# A helical minibinder against an ERF superfamily protein

This site on an ERF superfamily protein posed a problem of mixed chemistry: a binder had to cover aromatic and aliphatic side chains from helices and strands while accommodating the asparagines, charges and backbone groups among them. Every structure here is a model, and whether a change helped or hurt binding was calculated, never measured.

Target sequence: MAEKKNIFETINAVMEEIGAVGKNSRNEKQNYMYRGVDDVMNALNPAFIKHKLFMVPEVVSQKREERQTANGKNTIYSVLSVKYTFYAEDGSSIYTIVPGEGMDSGDKASNKAMSSAFKYACFQVFCIPTEEMQDPDAETPPPSIPVYATDQMRDTFLAECKRIGKPAKAILKFIGAPSLAELTVKQFETAMMNFKKTPSAPTSPPANVPDKADEGLPRNEPTR

Starting binder, 84 residues: SEEDVKKFIKLLLISANNPVEKVFMFMQFKNYENVLGKEFGLKSPEEKLEKIEELIRKAFKELGYSEEEFEELMKEFKEFLKEN

The two are predicted to dock like this:
């Protein structure tokens, strides 16, 4: 009885265990290593059993839509809202409610939506950064629960603000983010698209504030 | 352990109340199959499936479900595995 872990001790034990998983996937565009979705899930599954963490889903709501693609094929679009309750051995629990989305030409839309929802519940409960959860089978995260940007995304955002010569606070206000810490992945992606279309600020500060002057300053050296 | 897996199987069986929640249950059965395969050194998919099937049958028996209910669930699980 005194030896049974509560839900918070259990979650911490799982987090410590999955923190040992190596980064085996590479983001070729940003040339950095990260853990793939499958690597994290493969680590989580035995850890759930080892630490006696039990999970129960409850579908809170479900929407199905049939949509026709531009070429006339039918696609089933399934949106789930799923409550996942995580129980520790001592009976204590926490829960999260996550969206799940799936599209399929057949009847697999709900299966894909459930799988997506479970992955997001795990990301939230075990504090898994989103860059480590790039899933080649998933296009984007579900849009209804915010996923906050990683430290690397925030650094990239700041570098782009500097490149275009705008204060980060002004850009954050424009995109509706309350702070850099609360920048979501979706807001980051929208900002990157806009940064891509925005030319760099004029180069280099001159030697003086009014630098249009042609006072005969030598050109900057490249040293030889 | 094998006993912990059987306990979780029993809990999933009593908690899945609709076809979508049953998908989660089958996702977990597949995860347990892989965990048990590593624990017992099972190499083939048939050995892994046989091992998890054994535990599901024991869970059904302990919950008082019929053999017909077990066979129907295993048919559905095997069809789930074909899709994935």
């Amino acid at each position: 009885m005194a030896e049974k872990k509560n839900i918070f001790e259990t979650i911490n034990a799982v987090m410590e265990e999955i923190g040992a998983v190596g980064k085996n996937s590479r983001n070729e565009k940003q040339n950095y290593m990260y853990r793939g979705v499958d690597d994290v899930m493969n680590a989580l599954n035995p850890a759930f059993i080892k630490h006696k963490l039990f999970m129960v889903p409850e579908v809170v709501s479900q929407k199905r839509e049939e949509r026709q693609t531009a070429n006339g094929k039918n696609t089933i679009y399934s949106v789930l809202s799923v409550k996942y309750t995580f129980y520790a051995e001592d009976g204590s629990s926490i829960y999260t409610i996550v969206p799940g989305e799936g599209m399929d030409s057949g009847d697999k839309a709900s299966n894909k939506a459930m799988s997506s929802a479970f992955k997001y519940a795990c990301f939230q409960v075990f504090c898994i950064p989103t860059e480590e959860m790039q899933d080649p089978d998933a296009e984007t995260p579900p849009p209804s629960i915010p996923v906050y940007a990683t430290d690397q995304m925030r650094d990239t955002f700041l570098a782009e603000c500097k490149r275009i010569g705008k204060p980060a606070k002004a850009i954050l206000k424009f995109i509706g983010a309350p702070s850099l810490a609360e920048l979501t992945v979706k807001q980051f992606e929208t900002a990157m698209m806009n940064f891509k279309k925005t030319p760099s600020a004029p180069t280099s500060p001159p030697a003086n504030v009014p630098d249009k002057a042609d006072e005969g300053l030598p050109r900057n050296e490249p040293t030889r | 352990s094998e006993e912990d897996v059987k306990k979780f199987i029993k809990l999933l069986l009593i908690s899945a109340n609709n076809p979508v929640e049953k998908v989660f249950m089958f996702m977990q059965f597949k995860n347990y199959e892989n965990v048990l395969g590593k624990e017992f050194g099972l190499k083939s998919p048939e050995e892994k499936l046989e091992k998890i099937e054994e535990l599901i049958r024991k869970a059904f028996k302990e919950l008082g479900y019929s053999e017909e209910e077990f066979e129907e669930l295993m048919k559905e699980f095997k069809e789930f595995l074909k899709e994935n």

Initially, the binder's first helix laid F8, L11 and L12 against target F54, while binder D4 formed a salt bridge with target K52. Its second helix ran from target V59 and M114 to N45 and I49. All mutations were in the binder, each mutant being built on and compared with the best design so far.

## The strand-facing end of helix 2

The first mutation, V20→L, replaced a valine resting on target V59 and M114. The predicted effect was positive, and it was carried forward. Leucine kept both partners and reached target L80, perhaps fitting this nonpolar patch better, although binder F24 lost touch with M114.

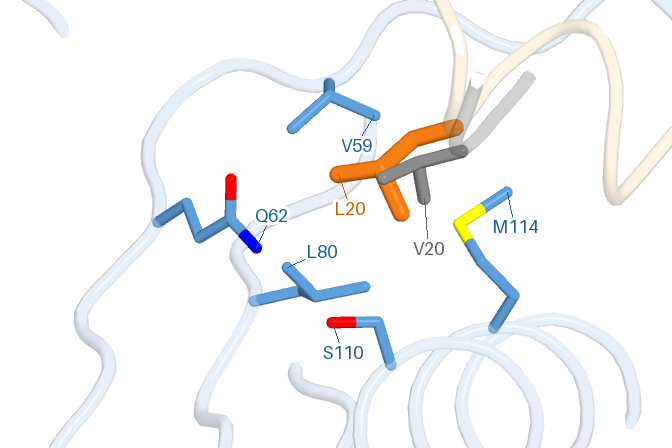
V20→L near target V59, L80 and M114, with the old side chain gray, the new one orange and target residues blue. Here and below, any dashes link polar atoms that lie close in one sampled model; a bond that most other predictions lack is treated as absent in the text.

F24→M changed a ring lying against target M55, P57, Y84 and F118. It was predicted to weaken binding severely and was discarded. No reliable complex emerged; a flexible methionine probably could not replace a broad ring among these hydrophobic residues.

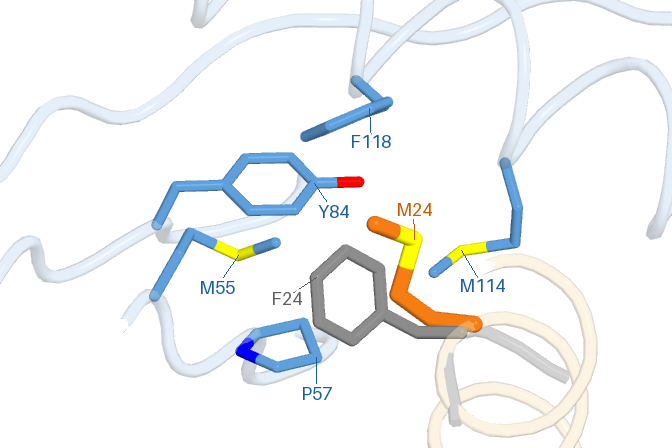
F24→M beside target M55, P57, Y84 and F118.

In P19→E/V23→Y/K30→R, only the valine had steady partners, target N111 and M114. The combination was predicted to be beneficial and became the best design so far. Y23 touched just N111, and neither E19 nor R30 made a lasting contact. Elsewhere, binder L20 gained target S110, while binder M27 and E83 lost target M114 and K108, respectively. No single mutation can be credited.

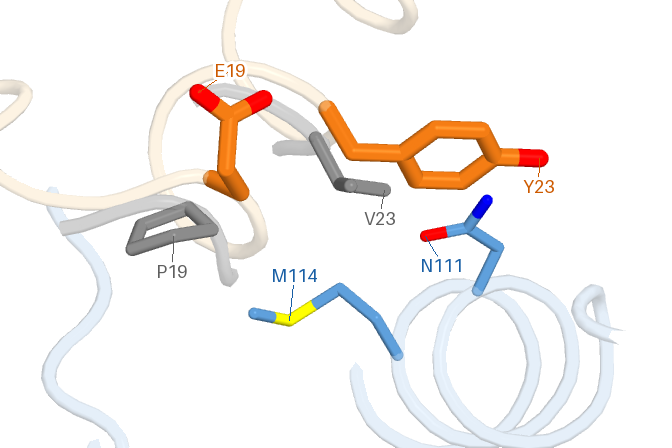
V23→Y and P19→E, with target N111 and M114.

## Along the target's N45 helix

N31→S shortened a residue that packed against and hydrogen-bonded to target N45. This was predicted to strengthen binding and was retained. The binder shifted, with serine nestling against target M41 and hydrogen-bonding to its backbone and to N42 and N45. Binder F24 traded target M55 for M41. The smaller polar side chain probably let the helices settle together.

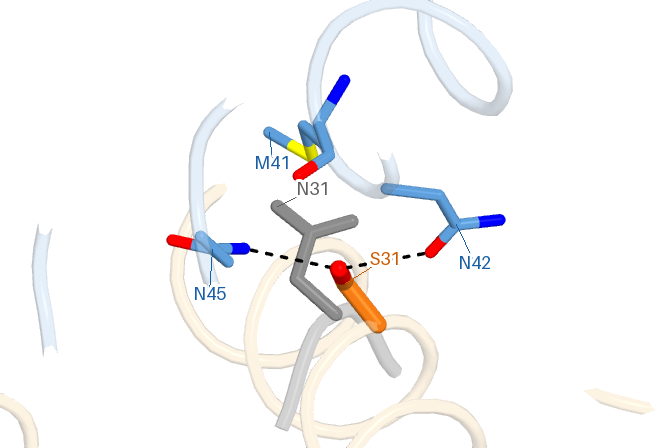
N31→S beside target M41, N42 and N45.

V35→I/K48→R/E71→K altered a valine touching target P46 and I49, plus two residues without steady target contacts. Predicted to be neutral, the set was not adopted. Isoleucine touched target N45 and P46, the other two remained unengaged, and binder S31 lost its hold on target M41.

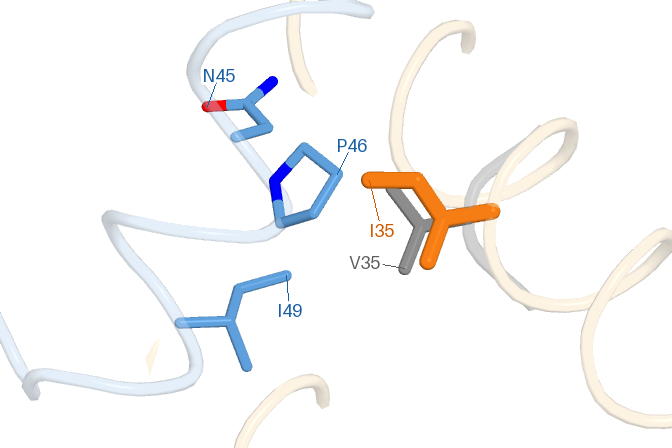
V35→I with target N45, P46 and I49.

## Around the target's P57 and V59

K22→I replaced a lysine with no persistent target partner. The predicted effect was strongly negative, so lysine stayed. The mutant could not be placed confidently on the target, which the contacts do not explain.

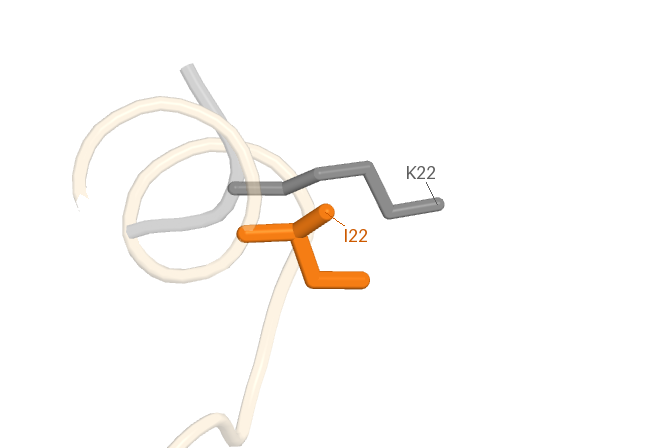
K22→I, with no target residue close enough to draw.

Binder E21 leaned on target V59 and hydrogen-bonded to its backbone; E21→Q removed its charge. The mutation was predicted to be highly deleterious and was dropped. Glutamine bonded instead to the backbone of target P57, and the binder moved, gaining contacts with target M55, V56 and M114. These apparently could not replace a carboxylate well placed to accept a backbone hydrogen bond.

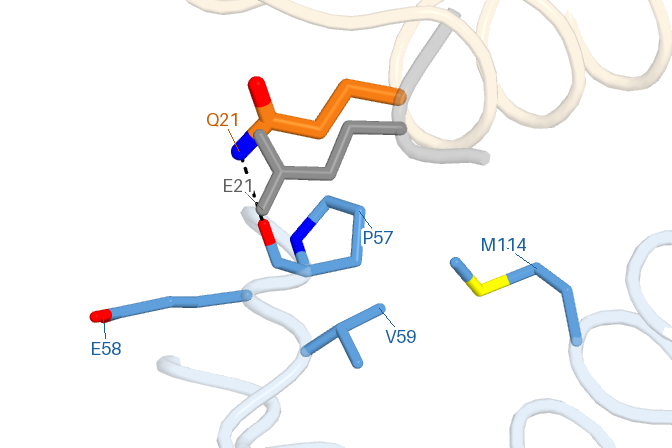
E21→Q beside target P57, E58 and V59.

F24→M was then tried in the current background, where the ring touched target M41, P57, Y84 and F118. Predicted binding again weakened sharply, and phenylalanine stayed. The absence of a credible pose suggested that the ring still mattered with its altered partners.

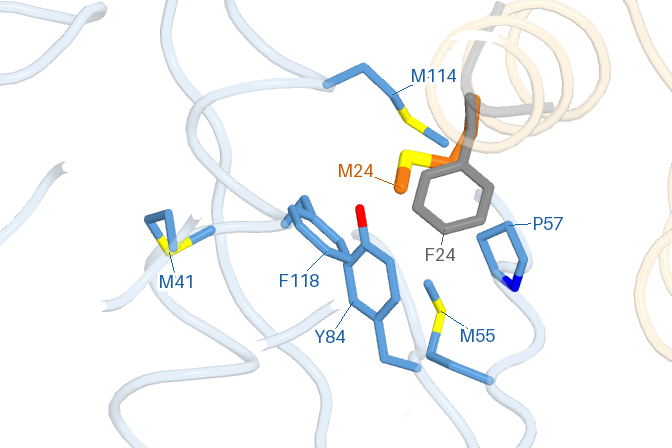
F24→M among target M41, P57, Y84 and F118.

F24→V/R30→W/E83→R changed that same ring, an arginine that by now formed a salt bridge with target D38, and a glutamate grazing target K108. The predicted effect was very negative, and the mutant was rejected. It had no dependable binding mode. Losing either the ring or the salt bridge could account for that, but this mutant cannot separate the three changes.

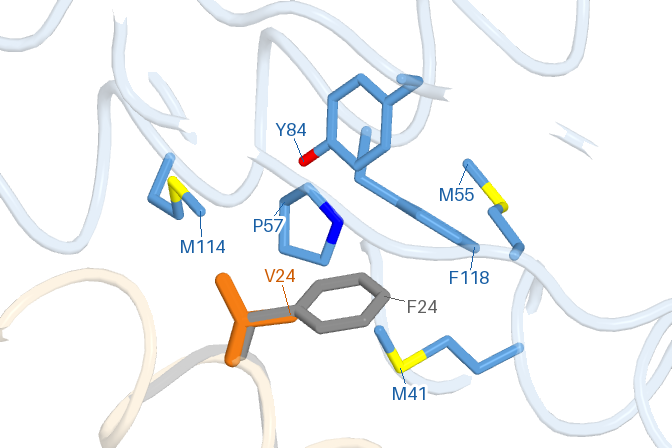
F24→V, overlaid on the earlier design's pose, with target M41, P57, Y84 and F118.

## The periphery

K7→L replaced a first-helix lysine that had no steady contact with the target. It was predicted to be neutral and was not kept. Leucine found no partner either, so its added hydrophobicity presumably went unused.

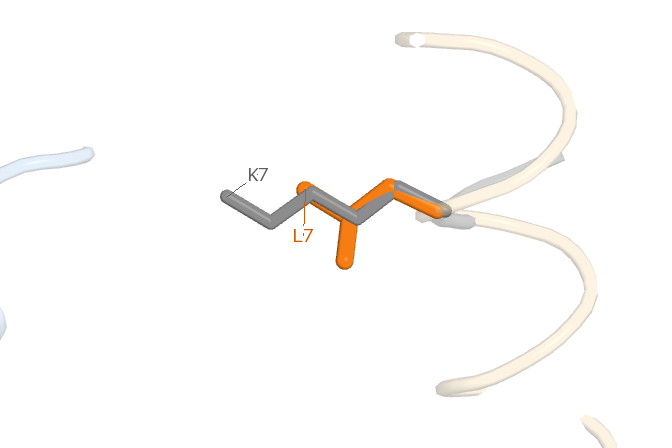
K7→L, with no target residue within drawing range.

G37→A added a methyl group at a second-helix position lacking target contacts. Predicted binding was essentially unchanged, and glycine remained. Alanine generally favors helices, but here it engaged nothing on the target and brought no evident gain.

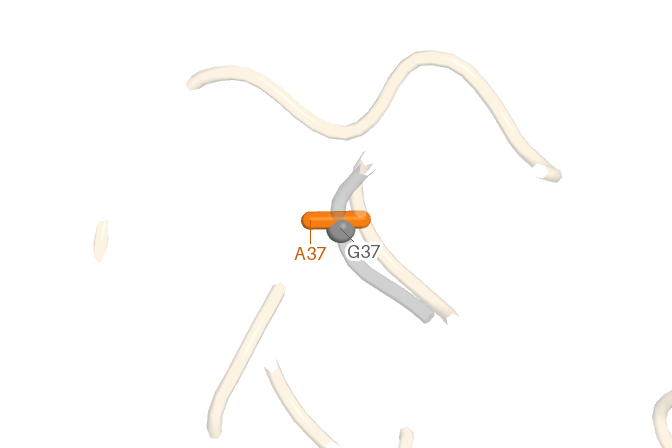
G37→A, with no target residue near enough to show.

L13→I moved the branch point of a first-helix side chain that also lacked a stable target partner. The predicted effect was negligible, and the mutation was left behind. Isoleucine likewise stayed out of the interface.

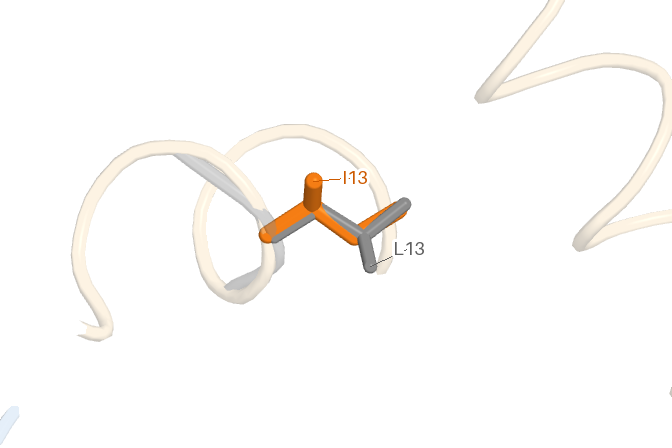
L13→I, with no target residue close enough to appear.

## Contacts along helix 2

E21→D shortened the glutamate bonded to the backbone of target V59 while preserving its charge. It was predicted to weaken binding greatly and was discarded. No convincing complex formed in the model. Together with the glutamine result, this suggested that both charge and reach mattered.

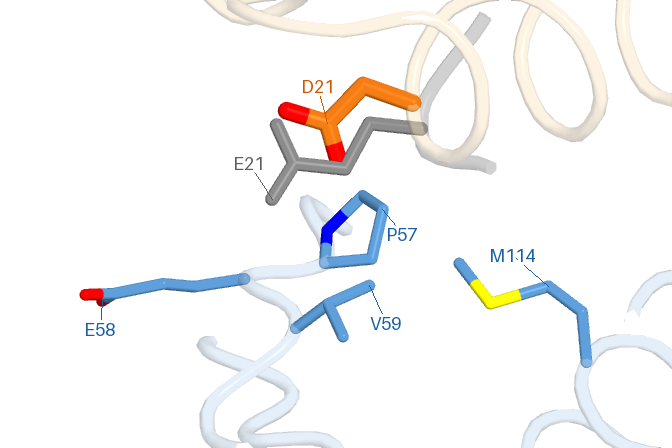
E21→D, overlaid on the earlier pose, beside target P57, E58 and V59.

L20→A trimmed the leucine lying on target V59, L80 and S110. The mutation was predicted to be neutral, so leucine stayed. Alanine only brushed those residues and target N111 and M114, while binder S31 stopped packing against target M41. Bulk at position 20 was apparently dispensable in this background, which cautions against attributing leucine's earlier gain to size alone.

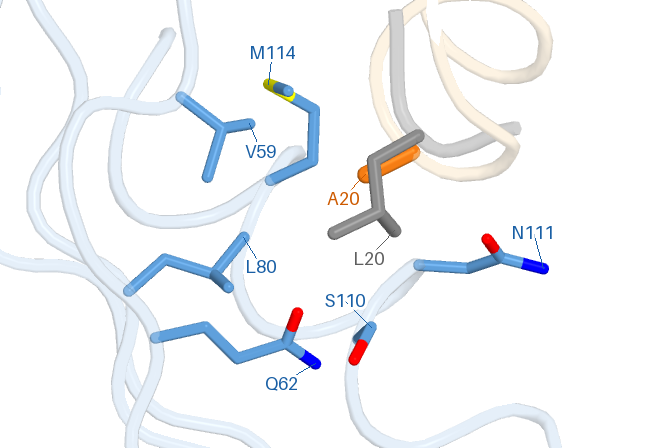
L20→A near target V59, L80, S110, N111 and M114.

L20→R put a long, charged side chain against the same V59, L80 and S110 patch. A strongly deleterious effect was predicted, and the mutant was set aside. Its position on the target was unresolved, plausibly because a guanidinium group is costly to bury in largely nonpolar surroundings.

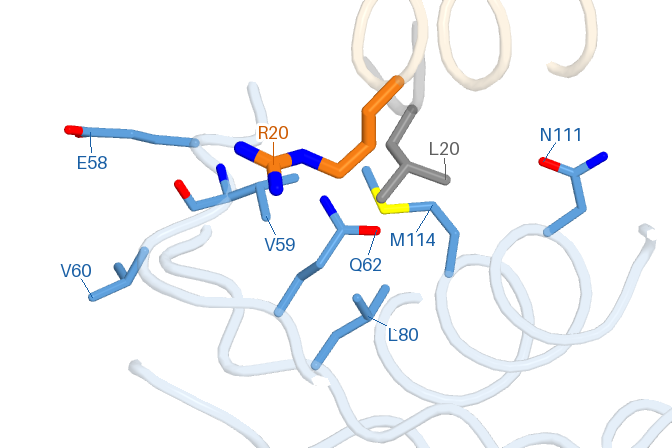
L20→R, overlaid on the earlier pose, near target V59, L80 and M114.

S31→L replaced the serine hydrogen-bonded to target M41, N42 and N45. The predicted effect was large and negative, and serine was kept. Leucine touched only N45 and the binder shifted, with binder F24 losing target M41 and binder M27 losing target V37 and M41. A bulky side chain unable to hydrogen-bond probably wedged the helices apart.

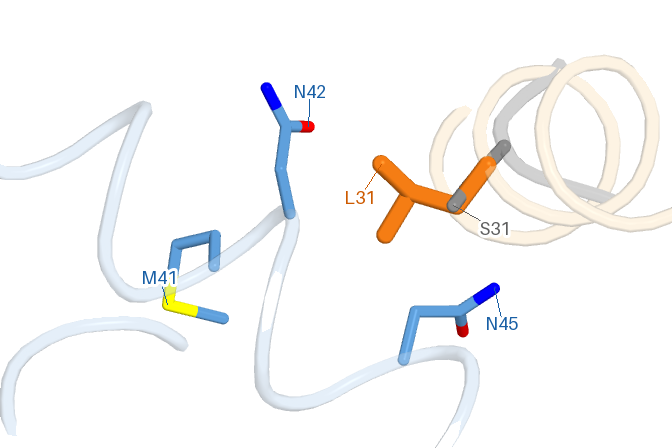
S31→L beside target M41, N42 and N45.

R30→V removed the arginine paired with target D38. Binding was predicted to weaken drastically, and the mutation was not taken up. The model offered no trustworthy pose. Valine cannot form the salt bridge and is also a poorer helix former, so both factors may have contributed.

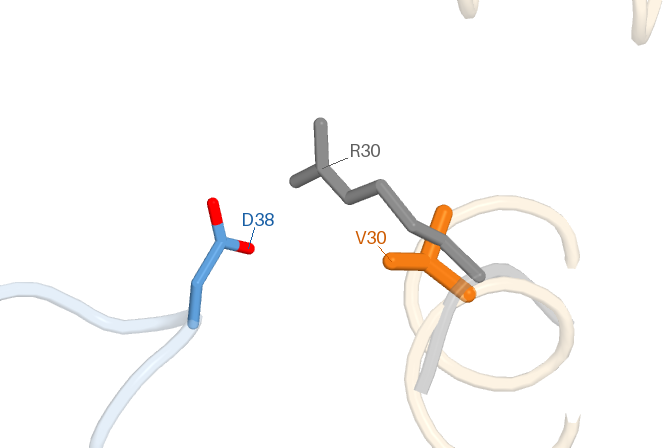
R30→V, overlaid on the earlier pose, with target D38.

L20→K again replaced the leucine on target V59, L80 and S110. It was predicted to be severely deleterious and was rejected. Like arginine, lysine yielded no well-defined complex, suggesting that this patch accepted nonpolar residues of different sizes but not a long, positively charged one.

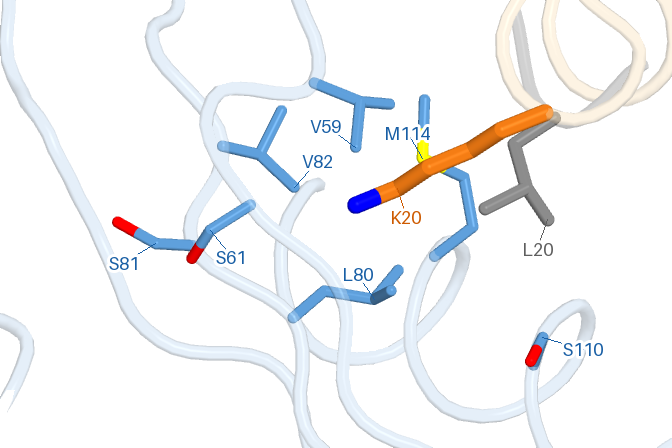
L20→K, overlaid on the earlier pose, near target V59, L80, S110 and M114.

## What the target wants

The best design overall carried P19→E/V20→L/V23→Y/K30→R/N31→S. It had a confidently modelled interface and was predicted to bind far better than the starting design.

Final binder: SEEDVKKFIKLLLISANNELEKYFMFMQFRSYENVLGKEFGLKSPEEKLEKIEELIRKAFKELGYSEEEFEELMKEFKEFLKEN

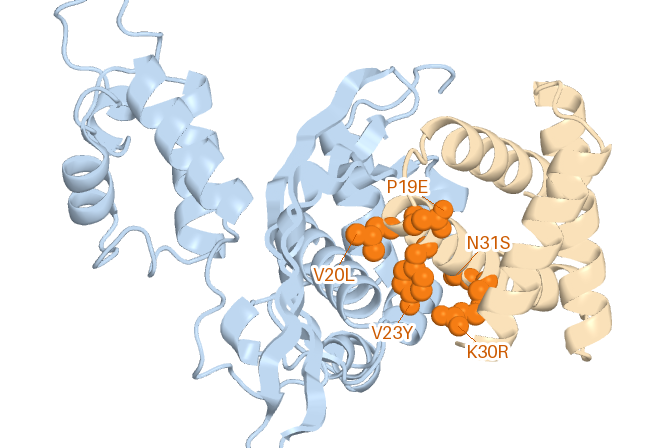
The final complex, with the target pale blue, the binder pale orange and side chains that differ from the start as orange spheres.

The predictions favor a second helix with four main anchors: a full-length glutamate at binder position 21 for the backbone of target V59; phenylalanine at 24 against target M41, P57, Y84 and F118; arginine at 30 opposite target D38; and a small polar serine at 31 for target M41, N42 and N45. Position 20 appears to want a nonpolar residue, with alanine doing about as well as leucine. The models also retain binder F8, L11 and L12 on target F54, and the salt bridge from binder D4 to target K52, though these positions were never varied.

The predictions disfavor positive charge at 20, shortening or neutralizing E21, replacing the ring at 24 with an aliphatic side chain, valine at 30, and hydrophobic bulk at 31. Substitutions away from the interface brought no predicted gain on their own, and K22→I showed that a residue without steady target contacts is not necessarily safe to change.